Designing an antibody against SecB

How can an antibody hold a stretch of protein that has almost no side chains to grip? This site on the protein-export protein SecB includes a loop rich in glycine and alanine, which offers mainly backbone, beside strands and helices that mix nonpolar and polar groups. All structures here, and every rise or fall in binding, come from computation and have not been checked by measurement.

Target sequence: MAEENTLEPAVKPATAAAGPAGGAQFQIQKLYTKDVSFELPNAPQVFQQEGQADVKMSLAQRVENLGENLHEVVLTVTVTATVGDKTAYLAEVAQAGIFLVSGFNEQATHAVMNTLCPSTLFPYARQTISSLIADGGFPPLTLQPVNFEQLYAQRMQQMVNEQKQQAGGGAGGEQTVAAEFASKP

Starting antibody Fv: VH: QVQLVQSGAEVKKPGASVKVSCKASGYTFTRYVINWVRQATGQGLEWMGGMIPKVDIPGYAQKFQGRVTMTTNTAISTAYMELSSLRSEDTAVYYCVRNNIPTDDGNSDKESAPWGQGTLVTVSS VL: QSVLTQPPSASGTPGQRVTISCSGSSSNIGRNGVSWYQQLPGTAPKLLIYSNNKRASGVPDRFSGSKSGTSASLAIGGLQSEDEADYYCAANDSSLNGEGVFGGGTRLTVL

This is the structural model for those sequences.
């Protein structure tokens, strides 16, 4: 369904740099929750179910270049809880920010987008997730801190290992916290 | 109360290296860009490069690429700029400068871009 | 070797309005915000104007900035003797990966 929007956007991206010129820049222009989804697919029966909840979190990220050194970074945090073989709840938050990044080469810009930007966004997504779960009648969940620098380093090392394995053969089936880095072709 | 305090003046011979320090206080060191700018005597300002300590990958001005190294020690909130293969035209005052995060959310402790006091480096034979 | 061009000097008498120009290109001033710095003798530069026309904290409202096309201007109204200083414009240059670039400076003398 298309939303009829007769209002001008309340927030204009800060296309004018807000900080001083003459050097490399990193600035948070805007922070906002872009999308929220929360479902209890097996309520009310799941409230009667005994057993330990198995909670899984996944992270995904995307970056959109807005021009003039502005980028929208969206960190999507998905939390699924199961009791037995039934889903108790599914919560998903897309937390976004507009960031000014200039004066850095491609490697440094990529590192900023995949470390500092999501580390800025995650606490806001954490709080929204916790509130949704509590509203659903479950004990609130406070997501553990995430070391985005470490995740980034692991992904960069994984890319190196995949290159070696393409030359030398098969890969192992290891899985850790799932993360989706910025979709740059 | 944001302060950037730089190391003292240095005299160097051509071909040597110099490492200037910049100790930061009064703010969260790891999340702001530290820039280095120099000014030769009686001349204008020239950006050399900058970095965000948390990211630890600097951006260098093309003119200085290959001669400049910028690092940080986050345990002591200190940034460093090292310039190698010094020449007489590198005689200048070297400044560190913090870049701000915008404060239209009412956070007034981030409203300026302070400069260090400057470090004179003299290169002479 | 400044990327941005400023007149090397300017002068005025107390109470006058003085304008200092800064000329750049489509890759710097034309696309990116302009800042202005004041440098009093023997001191580090101090931010006056950022984002073309916004005054830094503590800067009197007699200082104003503007931008048109690839040129920028700093205006100082009600000139005072303490305004005698060097003034630098700055921008980031998109053709240089967002590098910071400065004007050569304008020495303002208050007569």

H: and L: mark the antibody's heavy and light chains, and unprefixed residues belong to SecB. Numbering is sequential along each chain. Each variant is built on, and compared with, the working design, meaning the best so far.

1. Problem: Does aspartate in place of both H:Gly59 and L:Tyr50 compromise binding? Solution: Yes, the predicted loss is large. The glycine, in CDR-H2, grazes Gly103 and Phe104, and the framework tyrosine grazes Ala18 and Pro20. Neither patch offers a positive charge to pair with a carboxylate, which may be the trouble, but the variant has no reliable pose to inspect.

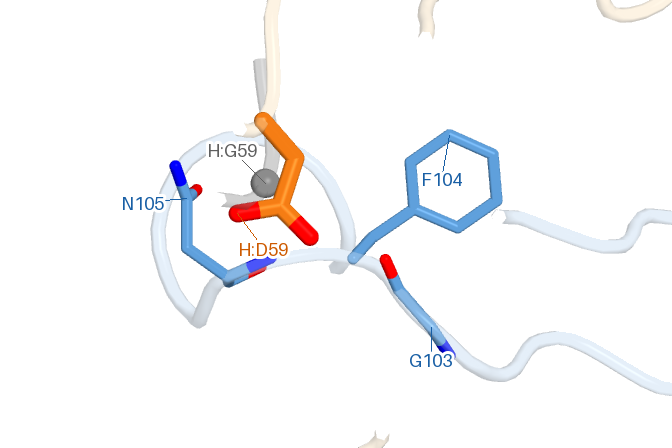
Aspartate in place of H:Gly59 near Gly103, Phe104 and Asn105, with the old side chain gray, the new one orange and target residues blue. Throughout, dashed lines are the polar contacts of just the one model drawn; the description keeps to bonds found in a majority of the models.

2. Problem: Is a variant with glutamate in place of H:Ile57 and phenylalanine in place of L:Asn92 worth pursuing? Solution: No, it is predicted to bind far worse. The isoleucine lies against helical Ala108 and Ala111, while the asparagine, in CDR-L3, hydrogen-bonds to the backbone of Gly22 and Gly23. No dependable pose emerges, but glutamate seems ill suited to methyl groups, and phenylalanine's ring cannot make those bonds.

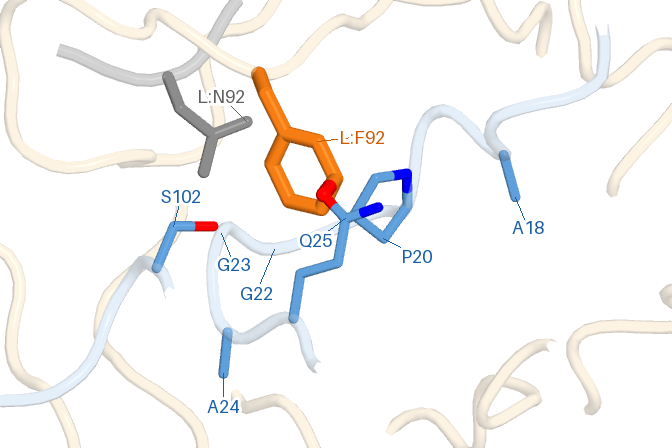
Phenylalanine in place of L:Asn92, with Gly22, Gly23 and Ala24.

3. Problem: By your estimate, do tyrosine in place of H:Val33 and threonine in place of H:Pro102 improve, impair or maintain binding? Solution: They likely impair it severely. The valine, in CDR-H1, nestles among Ala24, Gln25, Phe26 and Phe104, and the proline, in CDR-H3, meets Ala18 and Gln27. The new pose is uncertain. Tyrosine may crowd its niche, or losing proline may loosen the loop.

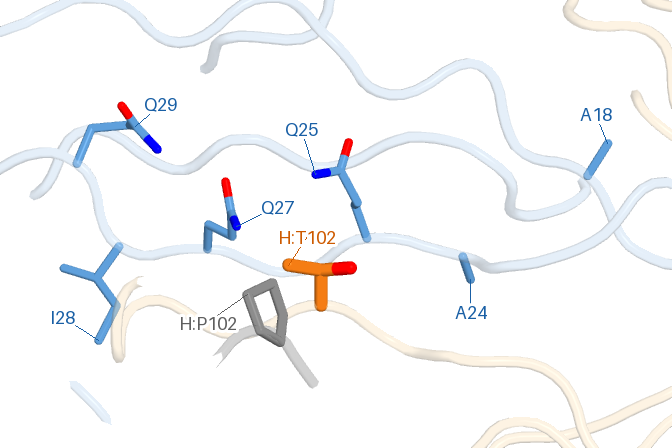
Threonine in place of H:Pro102, with Ala18 and Gln27.

4. Problem: Would alanine in place of H:Val55, asparagine in place of H:Gly59 and aspartate in place of L:Ser94 weaken the hold on SecB? Solution: Yes, a weaker hold is predicted. Alanine gives up valine's packing against Ala111, Val112 and Leu116, and aspartate loses serine's faint touch on Asn69. Asparagine adds hydrogen bonds to Gly103 and Asn105, but L:Asn97 loses its backbone bond to Gly103. The new polar contacts apparently fail to repay these losses.

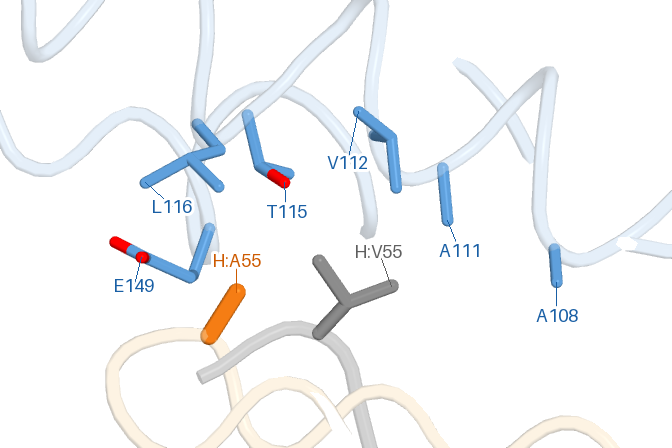
Alanine in place of H:Val55, with Ala111, Val112, Thr115 and Leu116.

5. Problem: How do tyrosine in place of L:Ser51, aspartate in place of L:Asn92 and alanine in place of L:Gly98 change affinity? Solution: They probably lower it greatly. Tyrosine loses serine's slight contact with Ala16 and Ala17, and alanine, like glycine, only skims the target. Aspartate keeps a bond to Gly22 and adds Ser102 but loses Gly23, while the L:Asn97 bond to Gly103 disappears. A disrupted backbone-bonding network is a plausible cause.

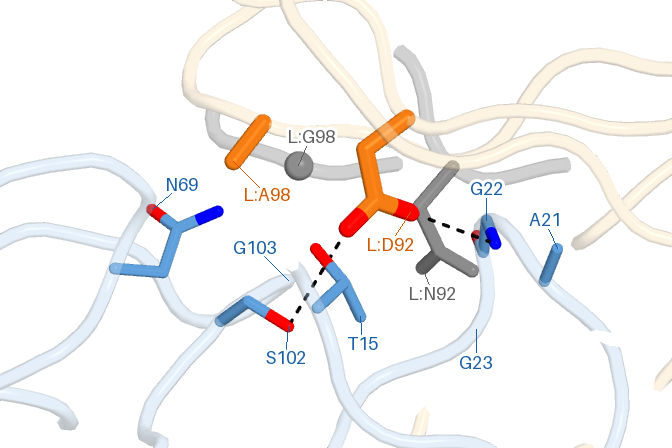
Aspartate in place of L:Asn92 and alanine in place of L:Gly98, with Gly22, Gly23, Ser102 and Gly103.

6. Problem: Do aspartate in place of H:Asn100, tryptophan in place of L:Arg31 and glutamine in place of L:Ser35 compromise binding? Solution: Yes, heavily, according to the prediction. Originally, the asparagine's backbone bonds to Gln27, the arginine brushes Glu68, and the serine, in CDR-L1, fits against Ala21 and bonds to its backbone. Glutamine may be too long for that spot, though without a trustworthy pose the cause stays open.

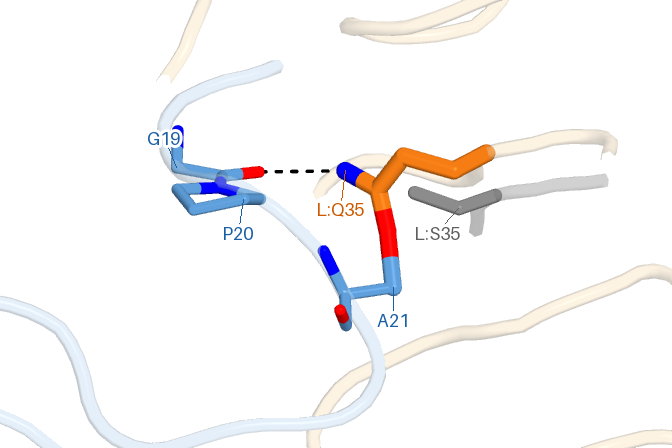
Glutamine in place of L:Ser35, with Gly19, Pro20 and Ala21.

7. Problem: Is a variant with tyrosine in place of H:Gly59, threonine in place of H:Pro102 and tryptophan in place of L:Ser35 worth pursuing? Solution: No, its computed binding is much poorer. Large rings replace tiny residues beside Phe104 and Ala21, and the model finds no convincing pose. Crowding is plausible, but the threonine also appears in variant 3 and could contribute.

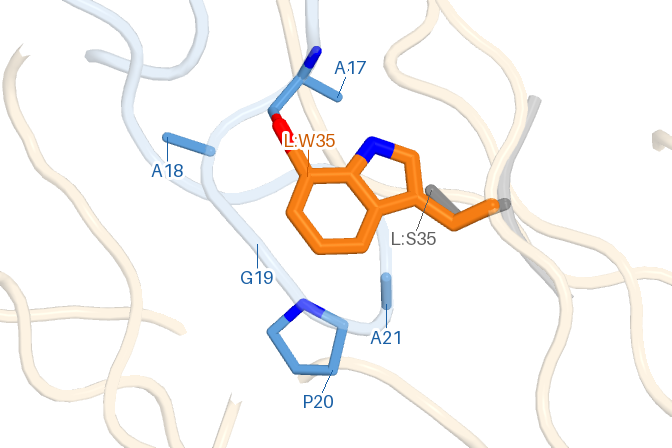
Tryptophan in place of L:Ser35, with Pro20 and Ala21.

8. Problem: Would you expect serine in place of H:Ile57 and glycine in place of L:Tyr50 to improve, impair or maintain binding? Solution: They likely impair it sharply. Serine still reaches Ala108 but not Ala111, and glycine has no lasting target contact. L:Leu47 also leaves Pro20, H:Lys54 leaves Leu116, and L:Asn92 loses its bond to Gly22. Removing bulk seems to loosen the neighbours too.

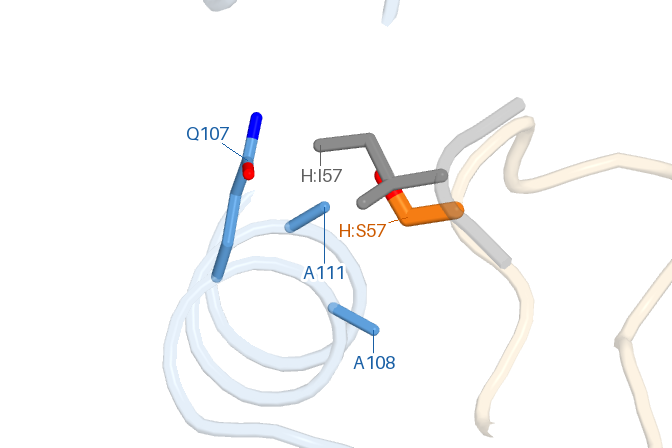
Serine in place of H:Ile57, with Gln107, Ala108 and Ala111.

9. Problem: Would tyrosine in place of H:Val33 and serine in place of H:Ile101 loosen the antibody's grip? Solution: Yes, it is expected to loosen drastically. The isoleucine only glances off Gln27, whereas the valine is closely surrounded. As in variant 3, no credible pose forms. That casts suspicion on the shared tyrosine, although it is never tested alone.

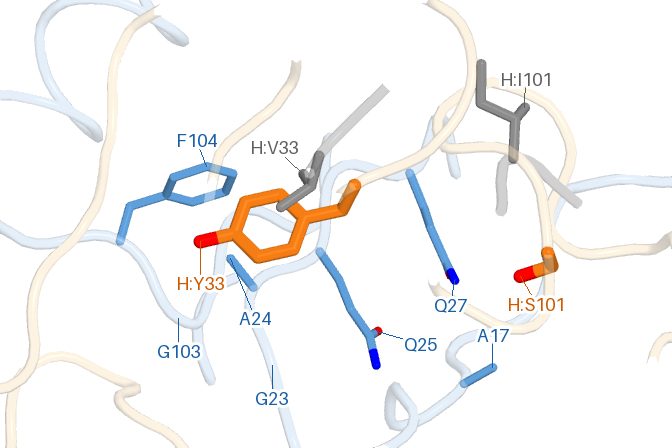
Tyrosine in place of H:Val33 and serine in place of H:Ile101, with Ala24, Gln25, Gln27 and Phe104.

10. Problem: What do glutamine in place of H:Gly50 and arginine in place of H:Pro102 do to affinity? Solution: They probably reduce it steeply. The glycine, in CDR-H2, just reaches Ala24 and Phe104, and the proline rests on Ala18 and Gln27. Both replacements are long and polar and may not fit, but the pose is too uncertain to tell.

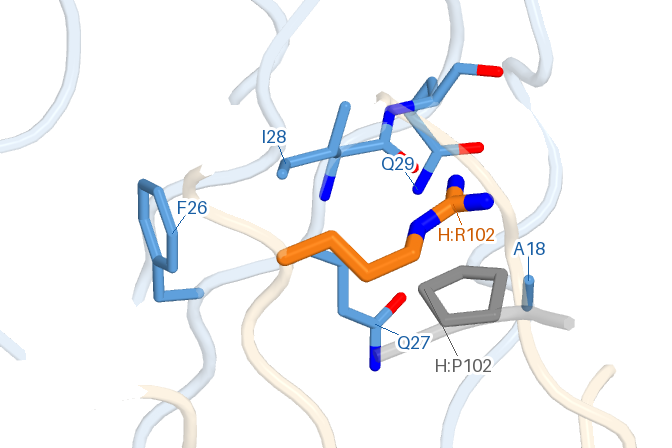
Arginine in place of H:Pro102, laid onto the earlier design's pose, with Ala18 and Gln27.

11. Problem: Do methionine in place of H:Val55, leucine in place of H:Gly59 and proline in place of L:Gly98 compromise binding? Solution: Yes, the modelled decline is large. Leucine now presses on Phe104, and proline on Gly103, Phe104 and Asn105. However, the pose moves: methionine keeps Ala111 and Val112 but misses Leu116, and H:Ile52 loses both Phe26 and Leu116. Added bulk may push the antibody off its nonpolar footing.

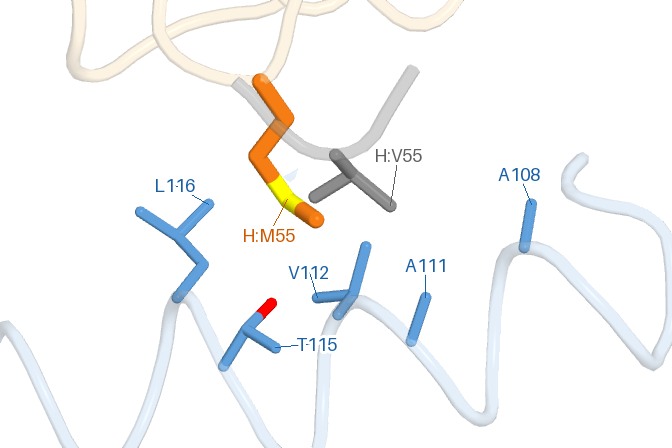
Methionine in place of H:Val55, with Ala111, Val112 and Leu116.

12. Problem: Is a variant with leucine in place of H:Ile52 and tyrosine in place of H:Asp105 worth pursuing? Solution: Yes, it is predicted to bind better, and it becomes the working design. Leucine keeps Phe26, Phe104 and Leu116 and adds Val112. In CDR-H3, where aspartate had no stable partner, tyrosine lies against the strand residues Ile28 and Leu31. H:Ile57 also gains Phe104 and Val112. The wider nonpolar contact appears to outweigh a lost salt bridge between H:Lys54 and Glu149.

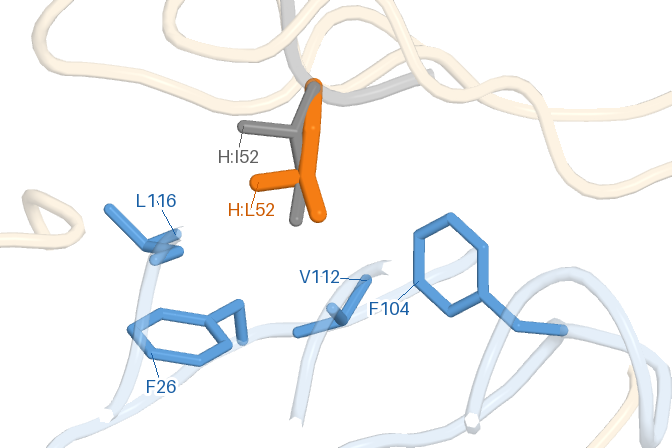
Leucine in place of H:Ile52, with Phe26, Phe104, Val112 and Leu116.

13. Problem: What is your estimate of binding with isoleucine in place of H:Val55, asparagine in place of H:Ile57 and glutamine in place of L:Ala90? Solution: It is likely impaired, so the working design stands. The antibody shifts, and isoleucine merely skims the helix, losing valine's packing on Leu116 and Glu149. Asparagine meets Gln107 and Ala108 but gives up Phe104, Ala111 and Val112, while glutamine trades Ala21 for Gly22. Poorer coverage of the helix may explain the decline.

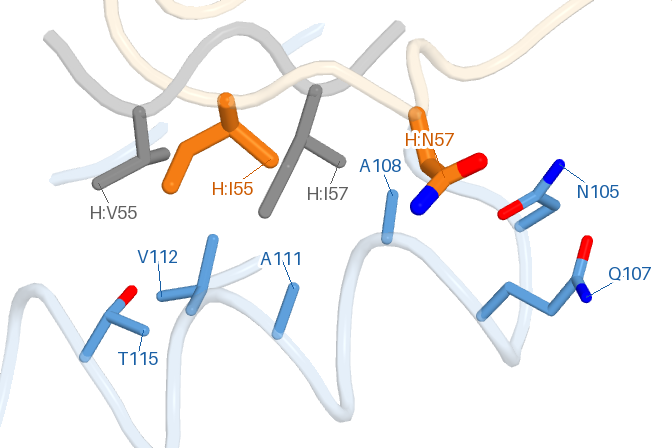
Asparagine in place of H:Ile57 and isoleucine in place of H:Val55, with the old binder laid onto the new pose beside Gln107, Ala108, Ala111 and Val112.

14. Problem: Would isoleucine in place of H:Leu52, phenylalanine in place of H:Ile101 and isoleucine in place of H:Thr103 compromise the hold? Solution: Unlikely; it is predicted to tighten, and this becomes the working design. H:Ile52, the original residue, keeps Phe104 and Leu116 but loses Phe26 and Val112. Phenylalanine keeps Gln27 and drops Gly19. H:Ile103 spans Phe26 and Leu116, where threonine reached only Phe26. That nonpolar bridge from strand to helix may help, though the three replacements cannot be separated.

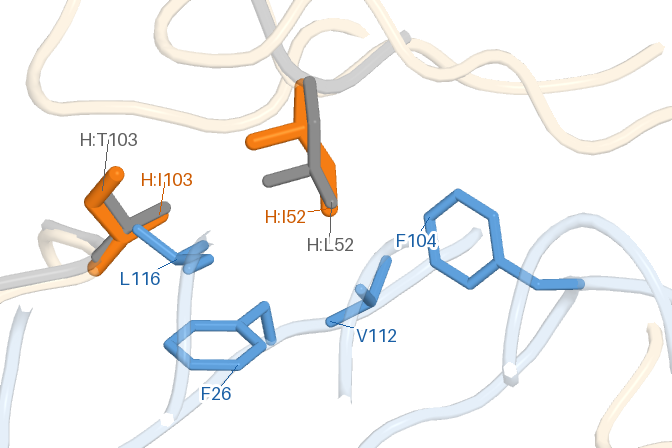
Isoleucine in place of both H:Leu52 and H:Thr103, with Phe26, Phe104, Val112 and Leu116.

15. Problem: How do proline in place of H:Asn35 and tryptophan in place of H:Ile52 change affinity? Solution: They probably lower it greatly, and the working design stays. The asparagine rests on Gly23 and Ala24 and bonds to the latter's backbone, which proline's side chain cannot do. Tryptophan may also overfill the space by Phe104 and Leu116. No reliable pose is available to distinguish these explanations.

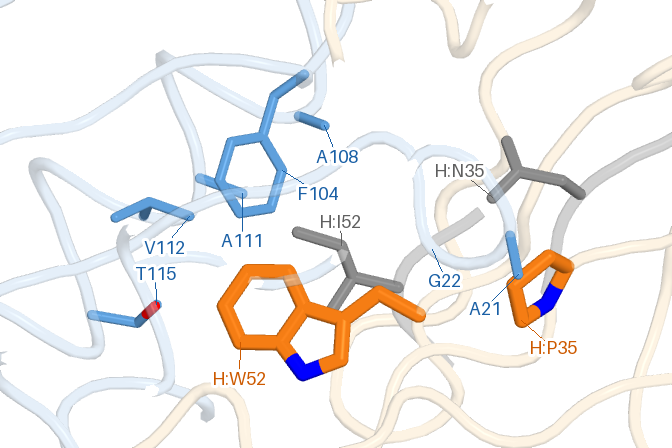
Tryptophan in place of H:Ile52 and proline in place of H:Asn35, with Ala21, Gly22, Phe104 and Val112.

The best design is variant 14, which has a confidently modelled interface and is predicted to bind far better than the start. It differs only at H:Phe101, H:Ile103 and H:Tyr105, all in CDR-H3.

Final sequence: VH: QVQLVQSGAEVKKPGASVKVSCKASGYTFTRYVINWVRQATGQGLEWMGGMIPKVDIPGYAQKFQGRVTMTTNTAISTAYMELSSLRSEDTAVYYCVRNNFPIDYGNSDKESAPWGQGTLVTVSS VL: QSVLTQPPSASGTPGQRVTISCSGSSSNIGRNGVSWYQQLPGTAPKLLIYSNNKRASGVPDRFSGSKSGTSASLAIGGLQSEDEADYYCAANDSSLNGEGVFGGGTRLTVL

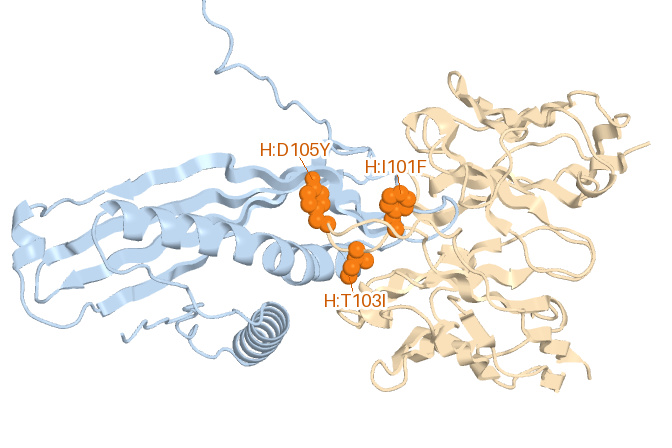
The final complex, with the target pale blue, the binder pale orange and side chains that differ from the start as orange spheres.

What, then, does SecB want? Along the loop from Pro20 to Ala24, the predictions favor keeping the backbone hydrogen bonds from H:Asn35, L:Ser35, L:Tyr37 and L:Asn92, together with close packing from H:Val33, H:Trp47, L:Leu47 and L:Ala90. Nearby, L:Asn97 and L:Gly98 bond to Gly103 through their own backbones.

Against Phe104 and the helix bearing Ala108, Ala111, Val112 and Leu116, they favor medium-sized aliphatic side chains: isoleucine or leucine at H:52, valine at H:55 and isoleucine at H:57. On the adjoining strand they favor nonpolar and aromatic groups, with H:Phe101 on Gln27, H:Ile103 between Phe26 and Leu116, and H:Tyr105 on Ile28 and Leu31.

They disfavor extra bulk at H:Val33, H:Gly50, H:Gly59, L:Ser35 and L:Gly98, polar replacements at H:Ile57, and the loss of H:Pro102, L:Tyr50 or the loop's hydrogen-bonding partners. Because every variant combines replacements, these preferences are inferences about each position.